A binder for this site has to solve a mixed chemical problem. The target, a carrier domain-containing protein from Stenotrophomonas, presents helices bearing both positive and negative charges, beside loops that offer polar groups, prolines and a tryptophan. Covering such a surface means displacing water, which favors nonpolar groups but costs polar ones their partners. The binder here was a nanobody. All structures and binding effects described were computed, not measured in a laboratory.

Target sequence: MNTELNLQDLRRLTAAHLGRPLEEIGSQQRLVEDLEIDSLEMHALLIQIEEAGGTLPDAEALRDVVTLADLYRAMVGPDAPPWSA

Starting nanobody: DVQLVESGGGSVQAGGSLRLSCAASGKTDGIYLMGWFRQAPGKEREGVAAGWTSDGRTYYADSVKGRFTVSLDNAENTVYLQMNSLKPEDTALYYCAAEVEEITSYGRIEEVQYWGQGTQVTVSS

Structure prediction before any mutation:
Amino acid sequence: MNTELNLQDLRRLTAAHLGRPLEEIGSQQRLVEDLEIDSLEMHALLIQIEEAGGTLPDAEALRDVVTLADLYRAMVGPDAPPWSA
Amino acid sequence: DVQLVESGGGSVQAGGSLRLSCAASGKTDGIYLMGWFRQAPGKEREGVAAGWTSDGRTYYADSVKGRFTVSLDNAENTVYLQMNSLKPEDTALYYCAAEVEEITSYGRIEEVQYWGQGTQVTVSS
């Protein structure tokens, strides 16, 4: 059974965290400028991700994260299969 | 909608090389991942290699690491698979796939996967 959190799972979790419809949350939207997630909200989101079974990137990896897709790639590392299914 | 067209398949002897191409057309703006799967007769389809469109990060299955190279041309919405040091075990139907977040006329975002028809690769000993 595959229980790893994929990119589309991250979209779903983020939508739930923000209380917004999934269809309004794009993985290529910028976390701060488009989704309006400030540093405190980012911390809260990361906690939700970890509670959902995701592996959090370290603080240095987070510095270059601009979009939700960037966050996902920082989370999974180069050897994880990237497929949504 | 997105259409994917593969080319480059064929027959080679073991140790040979082939280069697959897959061009995407249509509403391609939302493609975030392009890559390759393969399926040999009697086996499950397996992921081979993929690339992220935003930063070019790549993934390879263990069975092809060091022999296959995936690359993307974002300007042409085309993914390539350079297959070197081919083995009979690489014989399969190779499919191009794209994962897409499509924007509807209302500005809503939907996740969709698209697949090509497949191109045959046959490696003889």
């Amino acid at each position: 059974m595959n229980t790893e959190l994929n990119l589309q799972d991250l979209r779903r979790l983020t939508a739930a965290h923000l209380g917004r419809p999934l269809e309004e949350i794009g993985s290529q939207q910028r976390l701060v400028e488009d989704l309006e997630i400030d540093s405190l909200e980012m911390h809260a989101l990361l906690i939700q991700i970890e509670e959902a079974g995701g592996t959090l990137p370290d603080a240095e990896a987070l510095r270059d994260v601009v979009t939700l897709a960037d966050l996902y790639r920082a989370m999974v590392g180069p050897d994880a299969p990237p497929w949504s299914a | 909608d997105v259409q994917l067209v593969e080319s480059g398949g064929g027959s080679v002897q073991a140790g040979g090389s082939l280069r697959l191409s897959c061009a995407a057309s249509g509403k391609t703006d939302g493609i975030y991942l392009m890559g390759w799967f393969r399926q040999a007769p009697g086996k499950e389809r397996e992921g081979v290699a993929a690339g992220w469109t935003s930063d070019g990060r790549t993934y390879y299955a263990d069975s092809v690491k060091g022999r296959f190279t995936v690359s993307l041309d974002n300007a042409e919405n085309t993914v390539y698979l350079q297959m070197n040091s081919l083995k009979p075990e690489d014989t399969a139907l190779y499919y191009c796939a794209a994962e897409v977040e499509e924007i509807t006329s209302y500005g809503r975002i939907e996740e969709v996967q698209y697949w090509g028809q497949g191109t045959q690769v046959t490696v003889s000993s």

Numbering runs sequentially along each chain, without an antibody scheme. Residues belong to the nanobody unless assigned to the target.

The first candidate, Ala50Val, ranked lower than the starting design. Ala50, in CDR2, had rested against target Trp83, and the valine variant could not be placed reliably. Its branched side chain may have crowded the tryptophan.

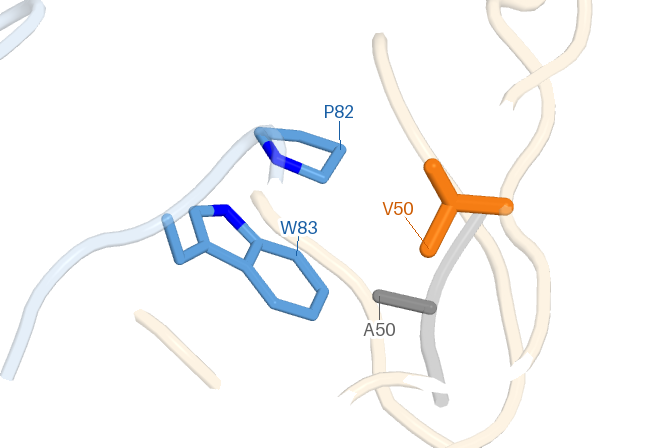
Ala50Val is shown near target Pro82 and Trp83, with the old side chain gray, the new one orange and target residues blue. These views use one predicted model apiece and draw its polar contacts as dashes; the text follows the consensus of the predictions, so the two can differ.

Ser54Tyr was predicted to diminish binding. The small CDR2 serine had hydrogen-bonded to target Arg73. No dependable complex emerged with tyrosine, whose ring probably carried the hydroxyl too far out to keep that bond.

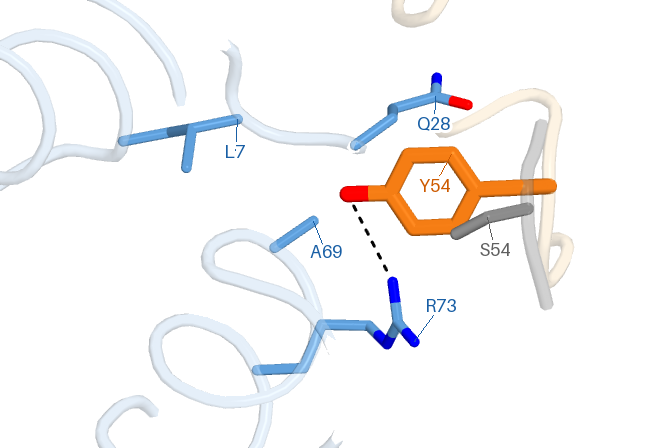
Ser54Tyr is shown with target Leu7, Gln28, Ala69 and Arg73.

Asp55Asn/Glu99Asp/Glu101Gln/Glu111Asn gave weaker predicted binding. Asp55, Glu101 and Glu111 had formed salt bridges with target Arg73, Arg11 and Arg12, respectively, while Glu99 had touched target Trp83 and Ser84. Neutralizing three acids that faced arginines was plausibly costly, but the new geometry was uncertain and no single mutation could be blamed.

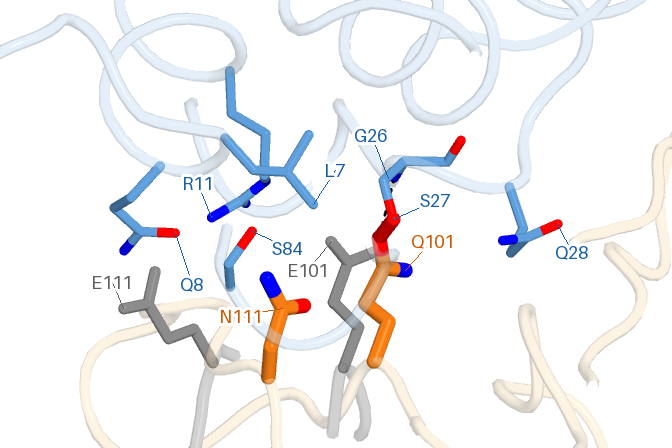
Glu101Gln and Glu111Asn are shown with target Gln8, Arg11 and Ser27.

Gly35Ala/Ala50Gly/Ser54Thr/Thr58Phe ranked about level with the start. Ala35 reached target Trp83 as Gly50 largely let go of it. Thr54 only grazed target Arg73, and Phe58 found no lasting partner. Gains and losses may have cancelled, and the mutations were not kept.

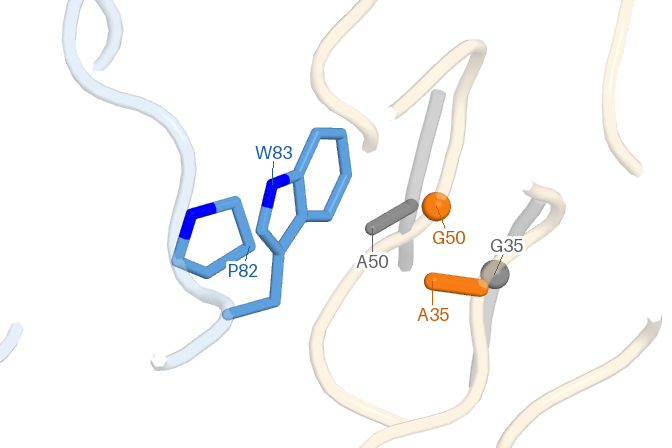
Ala50Gly and Gly35Ala are shown beside target Pro82 and Trp83.

Glu101Gly left predicted binding essentially unchanged. Glycine gave up this CDR3 glutamate's salt bridge to target Arg11 and its hydrogen bonds to target Gln8 and Ser27. Those bonds may have done little more than repay the cost of stripping water from the acid, or new contacts, including a salt bridge from Arg108 to target Glu23, may have compensated.

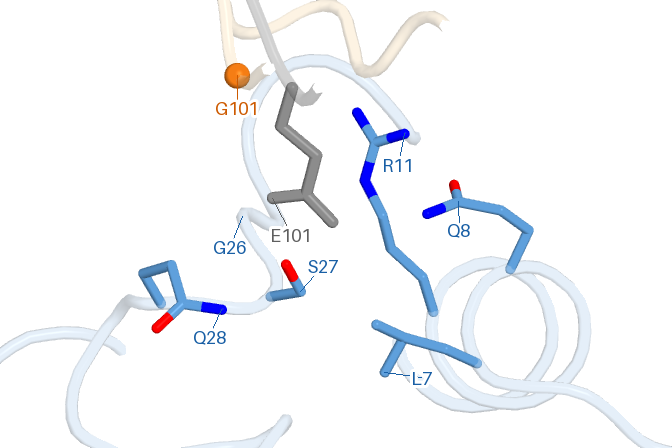
Glu101Gly is shown with target Gln8, Arg11 and Ser27.

With Glu101Arg, again made from the starting design, the modelled interaction got weaker. No trustworthy arrangement was found, but a long, positive side chain would likely be repelled by target Arg11, the glutamate's former partner.

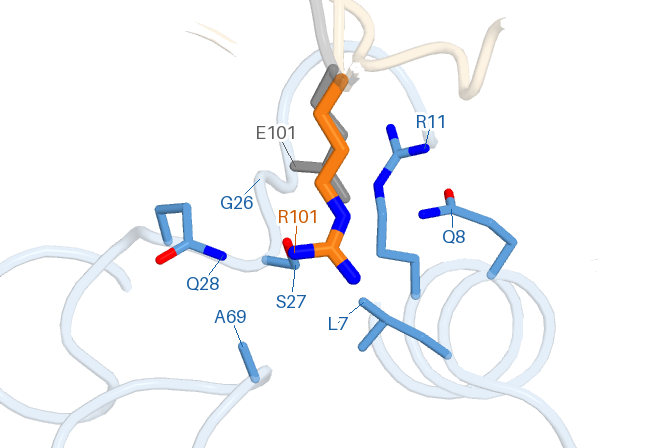
Glu101Arg is overlaid on the earlier design's pose, near target Gln8, Arg11 and Ser27.

Glu111Lys ranked lower. Glu111, in CDR3, had lain against target Gln8 and paired with target Arg12. Reversing its charge presumably turned attraction into repulsion, although the variant's position was unresolved.

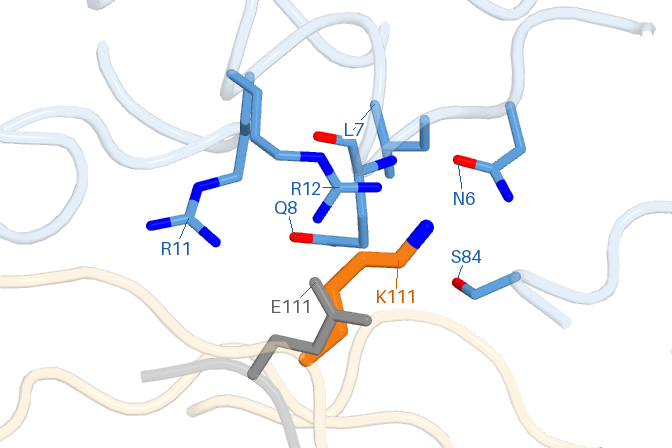
Glu111Lys is overlaid on the earlier design's pose, near target Gln8, Arg11 and Arg12.

Glu101Gln on its own was predicted to boost binding, and the candidate became the best design so far. Glutamine lost the salt bridge to target Arg11 but hydrogen-bonded to the backbone of target Ser27 and Gln28, also resting against the latter. Unlike a carboxylate, an amide can donate as well as accept hydrogen bonds, which may have suited this loop. The earlier four-mutation candidate had concealed this benefit.

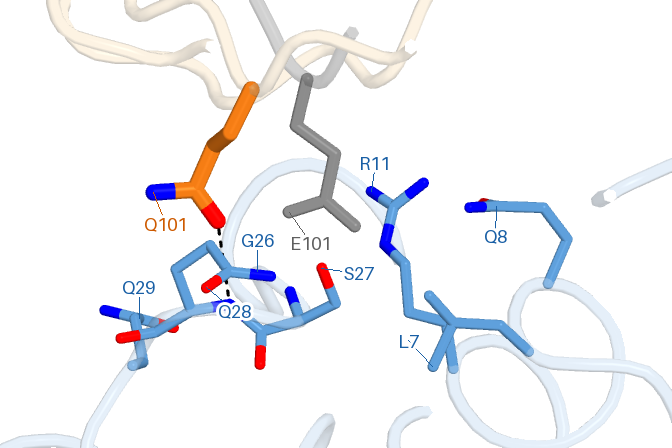
Glu101Gln is shown with target Arg11, Ser27 and Gln28.

Trp52Phe/Asp55Ser/Arg57Asn/Gln113Ser ranked below that design. Phe52 retained target Arg73 and Pro82 but lost the larger ring's contacts with target Leu7 and Tyr72. Ser55 and Asn57 scarcely reached target Arg73, giving up a salt bridge and a backbone hydrogen bond, while position 113 had been marginal already. A thinner CDR2 contact surface was the likely cost.

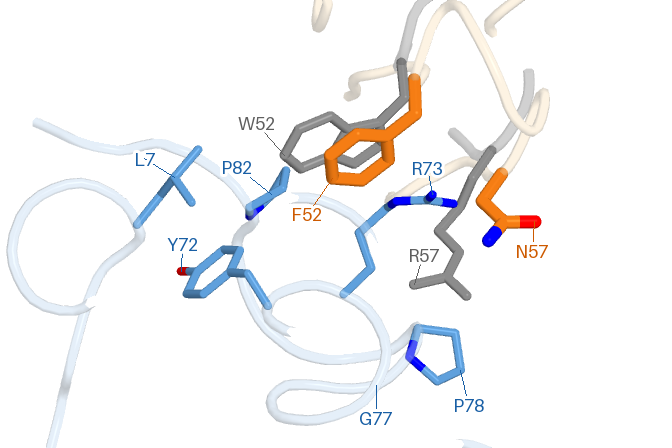
Trp52Phe and Arg57Asn are shown with target Leu7, Tyr72, Arg73 and Pro82.

For Tyr59Ile/Gln101His/Ile109Arg/Gln113Tyr, predicted binding was much weaker. Tyr59 had lain along the target loop from Asp79 to Trp83, while Gln101 and Ile109 had held the target stretch from Gly26 to Gln29. Both patches were altered at once, and without a credible complex the effects could not be separated.

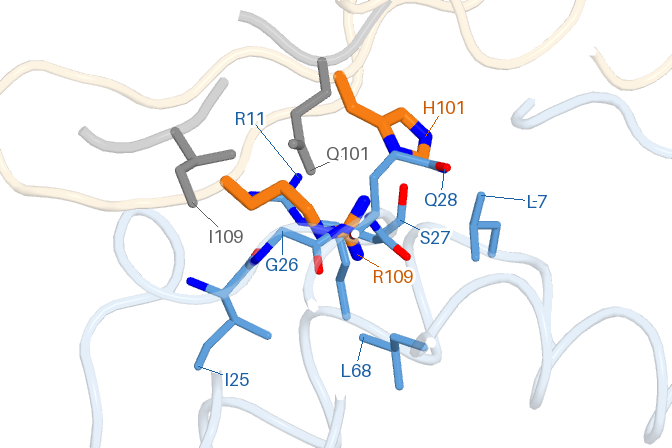
Ile109Arg and Gln101His are overlaid on the earlier design's pose, near target Arg11, Gly26, Ser27 and Gln28.

Arg57Lys ranked higher and was carried forward with Glu101Gln. Arg57 had hydrogen-bonded to the backbone of target Arg73, but this brought two positive side chains close together. Lysine, though also positive, made only glancing contact there. Relief of repulsion may have outweighed the lost bond.

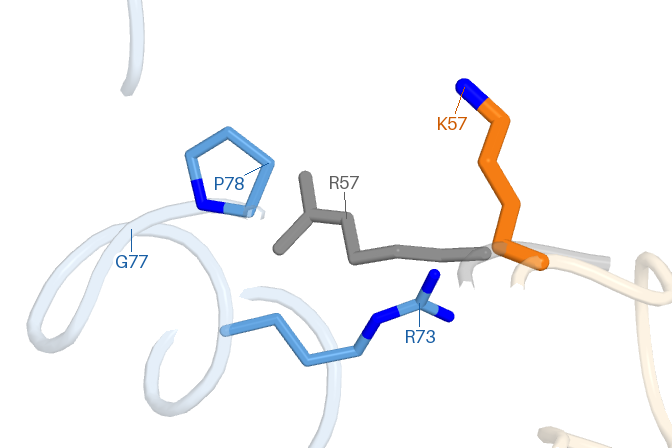
Arg57Lys is shown with target Arg73, Gly77 and Pro78.

Gly35Leu made no appreciable difference to the ranking and was set aside. Leucine added contact with target Trp83, where glycine had offered none, but Glu99 lost its hydrogen bonds to target Ser84. The trade appeared to be even.

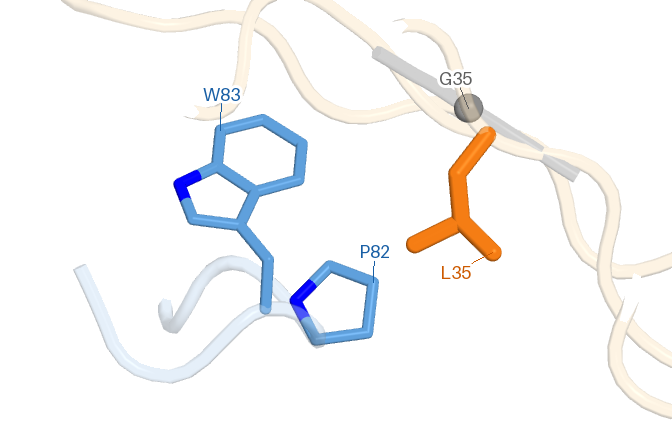
Gly35Leu is shown beside target Pro82 and Trp83.

Trp52Phe/Asp55Asn/Gln101Glu/Glu102Arg was predicted to diminish binding sharply. It shrank the ring lying against target Arg73 and Pro82, neutralized that arginine's partner, undid the favorable glutamine and reversed a charge that had no steady target contact. Any of these could have contributed, and no reliable structure distinguished them.

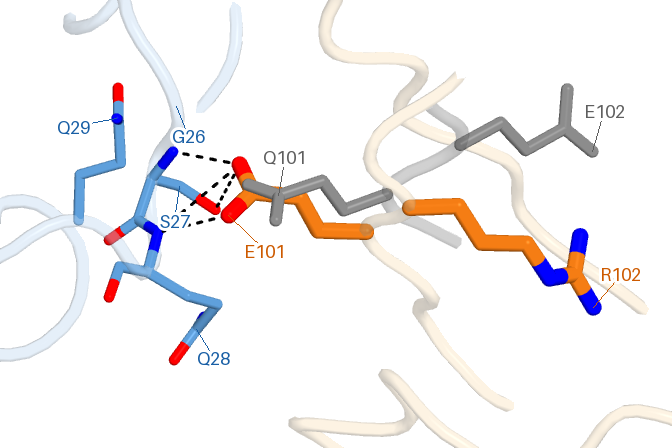
Gln101Glu and Glu102Arg are shown with target Gly26 through Gln29.

Tyr32Arg ranked far lower. This CDR1 tyrosine had sat against target Leu7 and Gln28. The variant had no convincing placement, but a flexible, charged side chain was probably a poor substitute for an aromatic ring beside leucine.

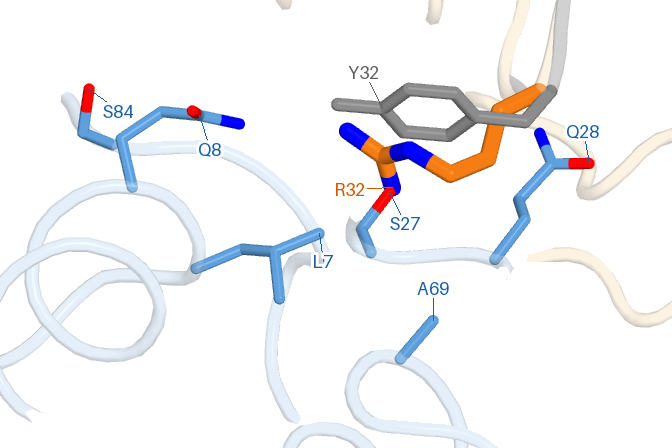
Tyr32Arg is shown with target Leu7, Gln8 and Gln28.

With Gln113Ser, the modelled interaction stayed about as strong, and the mutation was not retained. Neither side chain engaged the target consistently, as expected of a peripheral position.

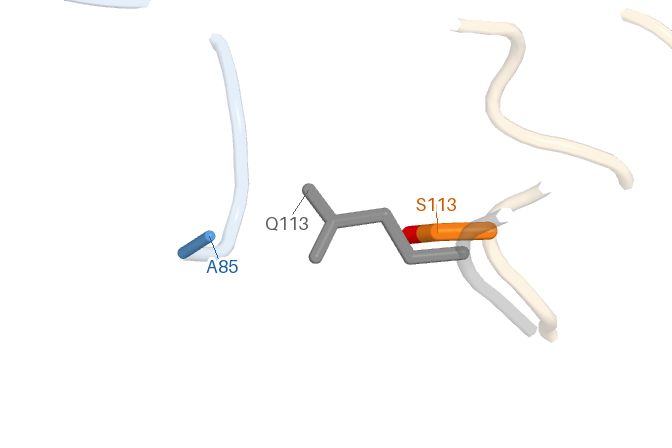
Gln113Ser is shown with target Ala85.

Gly35Leu/Tyr59Val/Thr104Asp/Arg108Leu gave stronger predicted binding and became the best design so far. Val59 kept the tyrosine's contacts with target Asp79 through Pro82 and also touched target Trp83. Leu108, like arginine before it, lay against target Glu23, whereas Leu35 only brushed the target and Asp104 made no lasting contact. Ala50, Trp52 and Lys57 gained contacts with target Pro82, Tyr72 and Pro78, respectively, while Glu99 released target Ser84. CDR2 may have settled more closely against the proline-rich loop, but no one mutation could be credited, and Gly35Leu alone had been neutral.

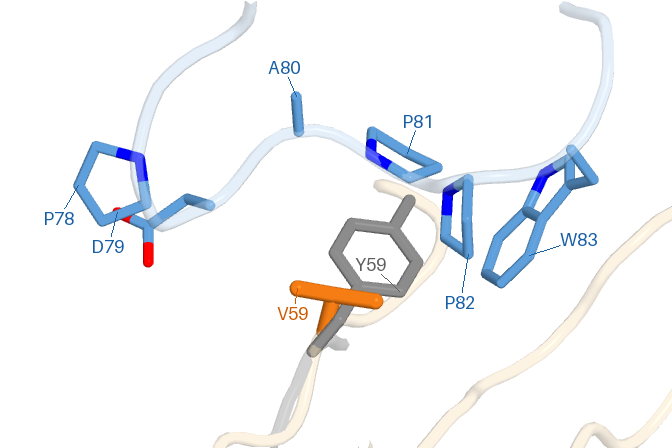
Tyr59Val is shown with target Pro78 through Trp83.

Ile109Lys made the modelled interaction much weaker. Lysine preserved the backbone hydrogen bond with target Glu23 and contact with target Gln29, and its backbone even gained a bond to target Arg11, but it no longer covered target Gly26. Such modest changes did not explain so large a drop, though placing a positive charge near that arginine may have contributed.

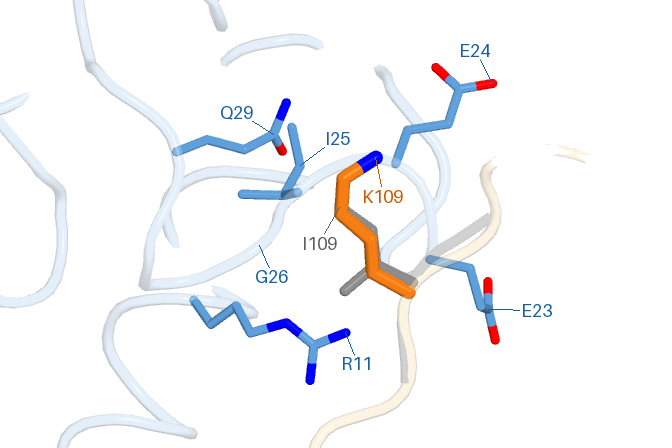
Ile109Lys is shown with target Arg11, Glu23, Gly26 and Gln29.

Leu33Val/Ala50Met/Asp55Glu/Ile109Tyr ranked far lower. Leu33 had touched target Pro82, Ala50 target Pro82 and Trp83, Asp55 target Arg73, and Ile109 target Gly26 and Gln29. Three of the replacements were larger, so crowding was plausible, but the complex was too uncertain to locate the fault.

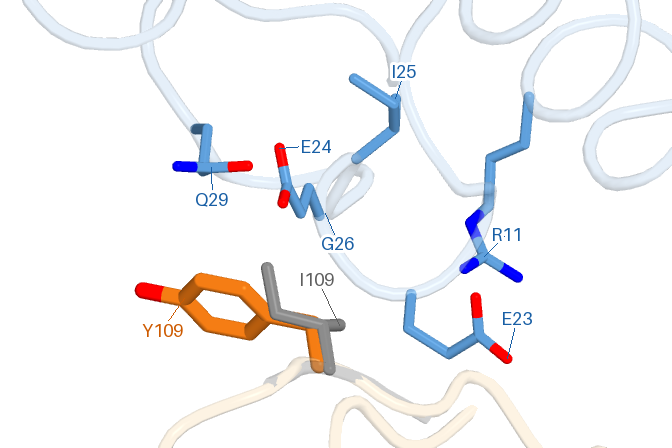
Ile109Tyr is shown with target Glu23, Gly26 and Gln29.

Leu33Tyr was predicted to diminish binding greatly. Tyrosine still met target Pro82, as leucine had, but Val59 lost that proline, Trp52 lost target Tyr72, and Lys57 lost a salt bridge to target Asp79. The bulkier CDR1 residue may have kept its own contact while wedging CDR2 away.

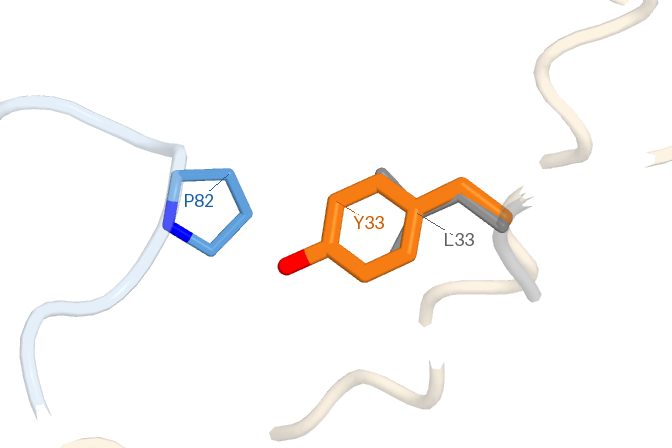
Leu33Tyr is shown beside target Pro82.

The best design overall was Gly35Leu/Arg57Lys/Tyr59Val/Glu101Gln/Thr104Asp/Arg108Leu. It ranked far higher than the start, and its interface was predicted with confidence.

Final sequence: DVQLVESGGGSVQAGGSLRLSCAASGKTDGIYLMLWFRQAPGKEREGVAAGWTSDGKTVYADSVKGRFTVSLDNAENTVYLQMNSLKPEDTALYYCAAEVQEIDSYGLIEEVQYWGQGTQVTVSS

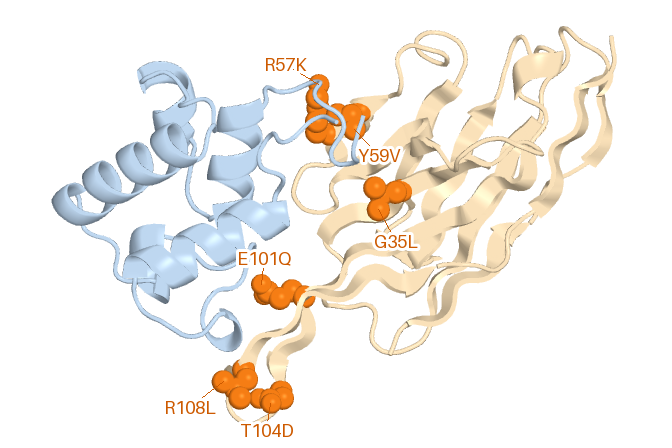
The whole final complex is shown with the target pale blue, the nanobody pale orange and the side chains that differ from the start as orange spheres.

For this target, the predictions favored a close nonpolar fit around its Pro82 and Trp83, supplied by Leu33, framework Phe37, a small Ala50 and Val59, the last supported only in combination. Around target Arg73, they favored the broad ring of Trp52, acidic Asp55 and a small residue at 54, with lysine preferred to arginine at 57. Across the rest of the site, they favored aromatic Tyr32 against target Leu7, a neutral amide at 101 for the backbone of target Ser27 and Gln28, nonpolar Ile109 over target Gly26 and Gln29, and Glu111 near target Gln8 and Arg11. Positions 35 and 113 tolerated some change. The predictions argued against extra bulk at 33, 50 and 54, and against positive charge at 32, 101, 109 and 111.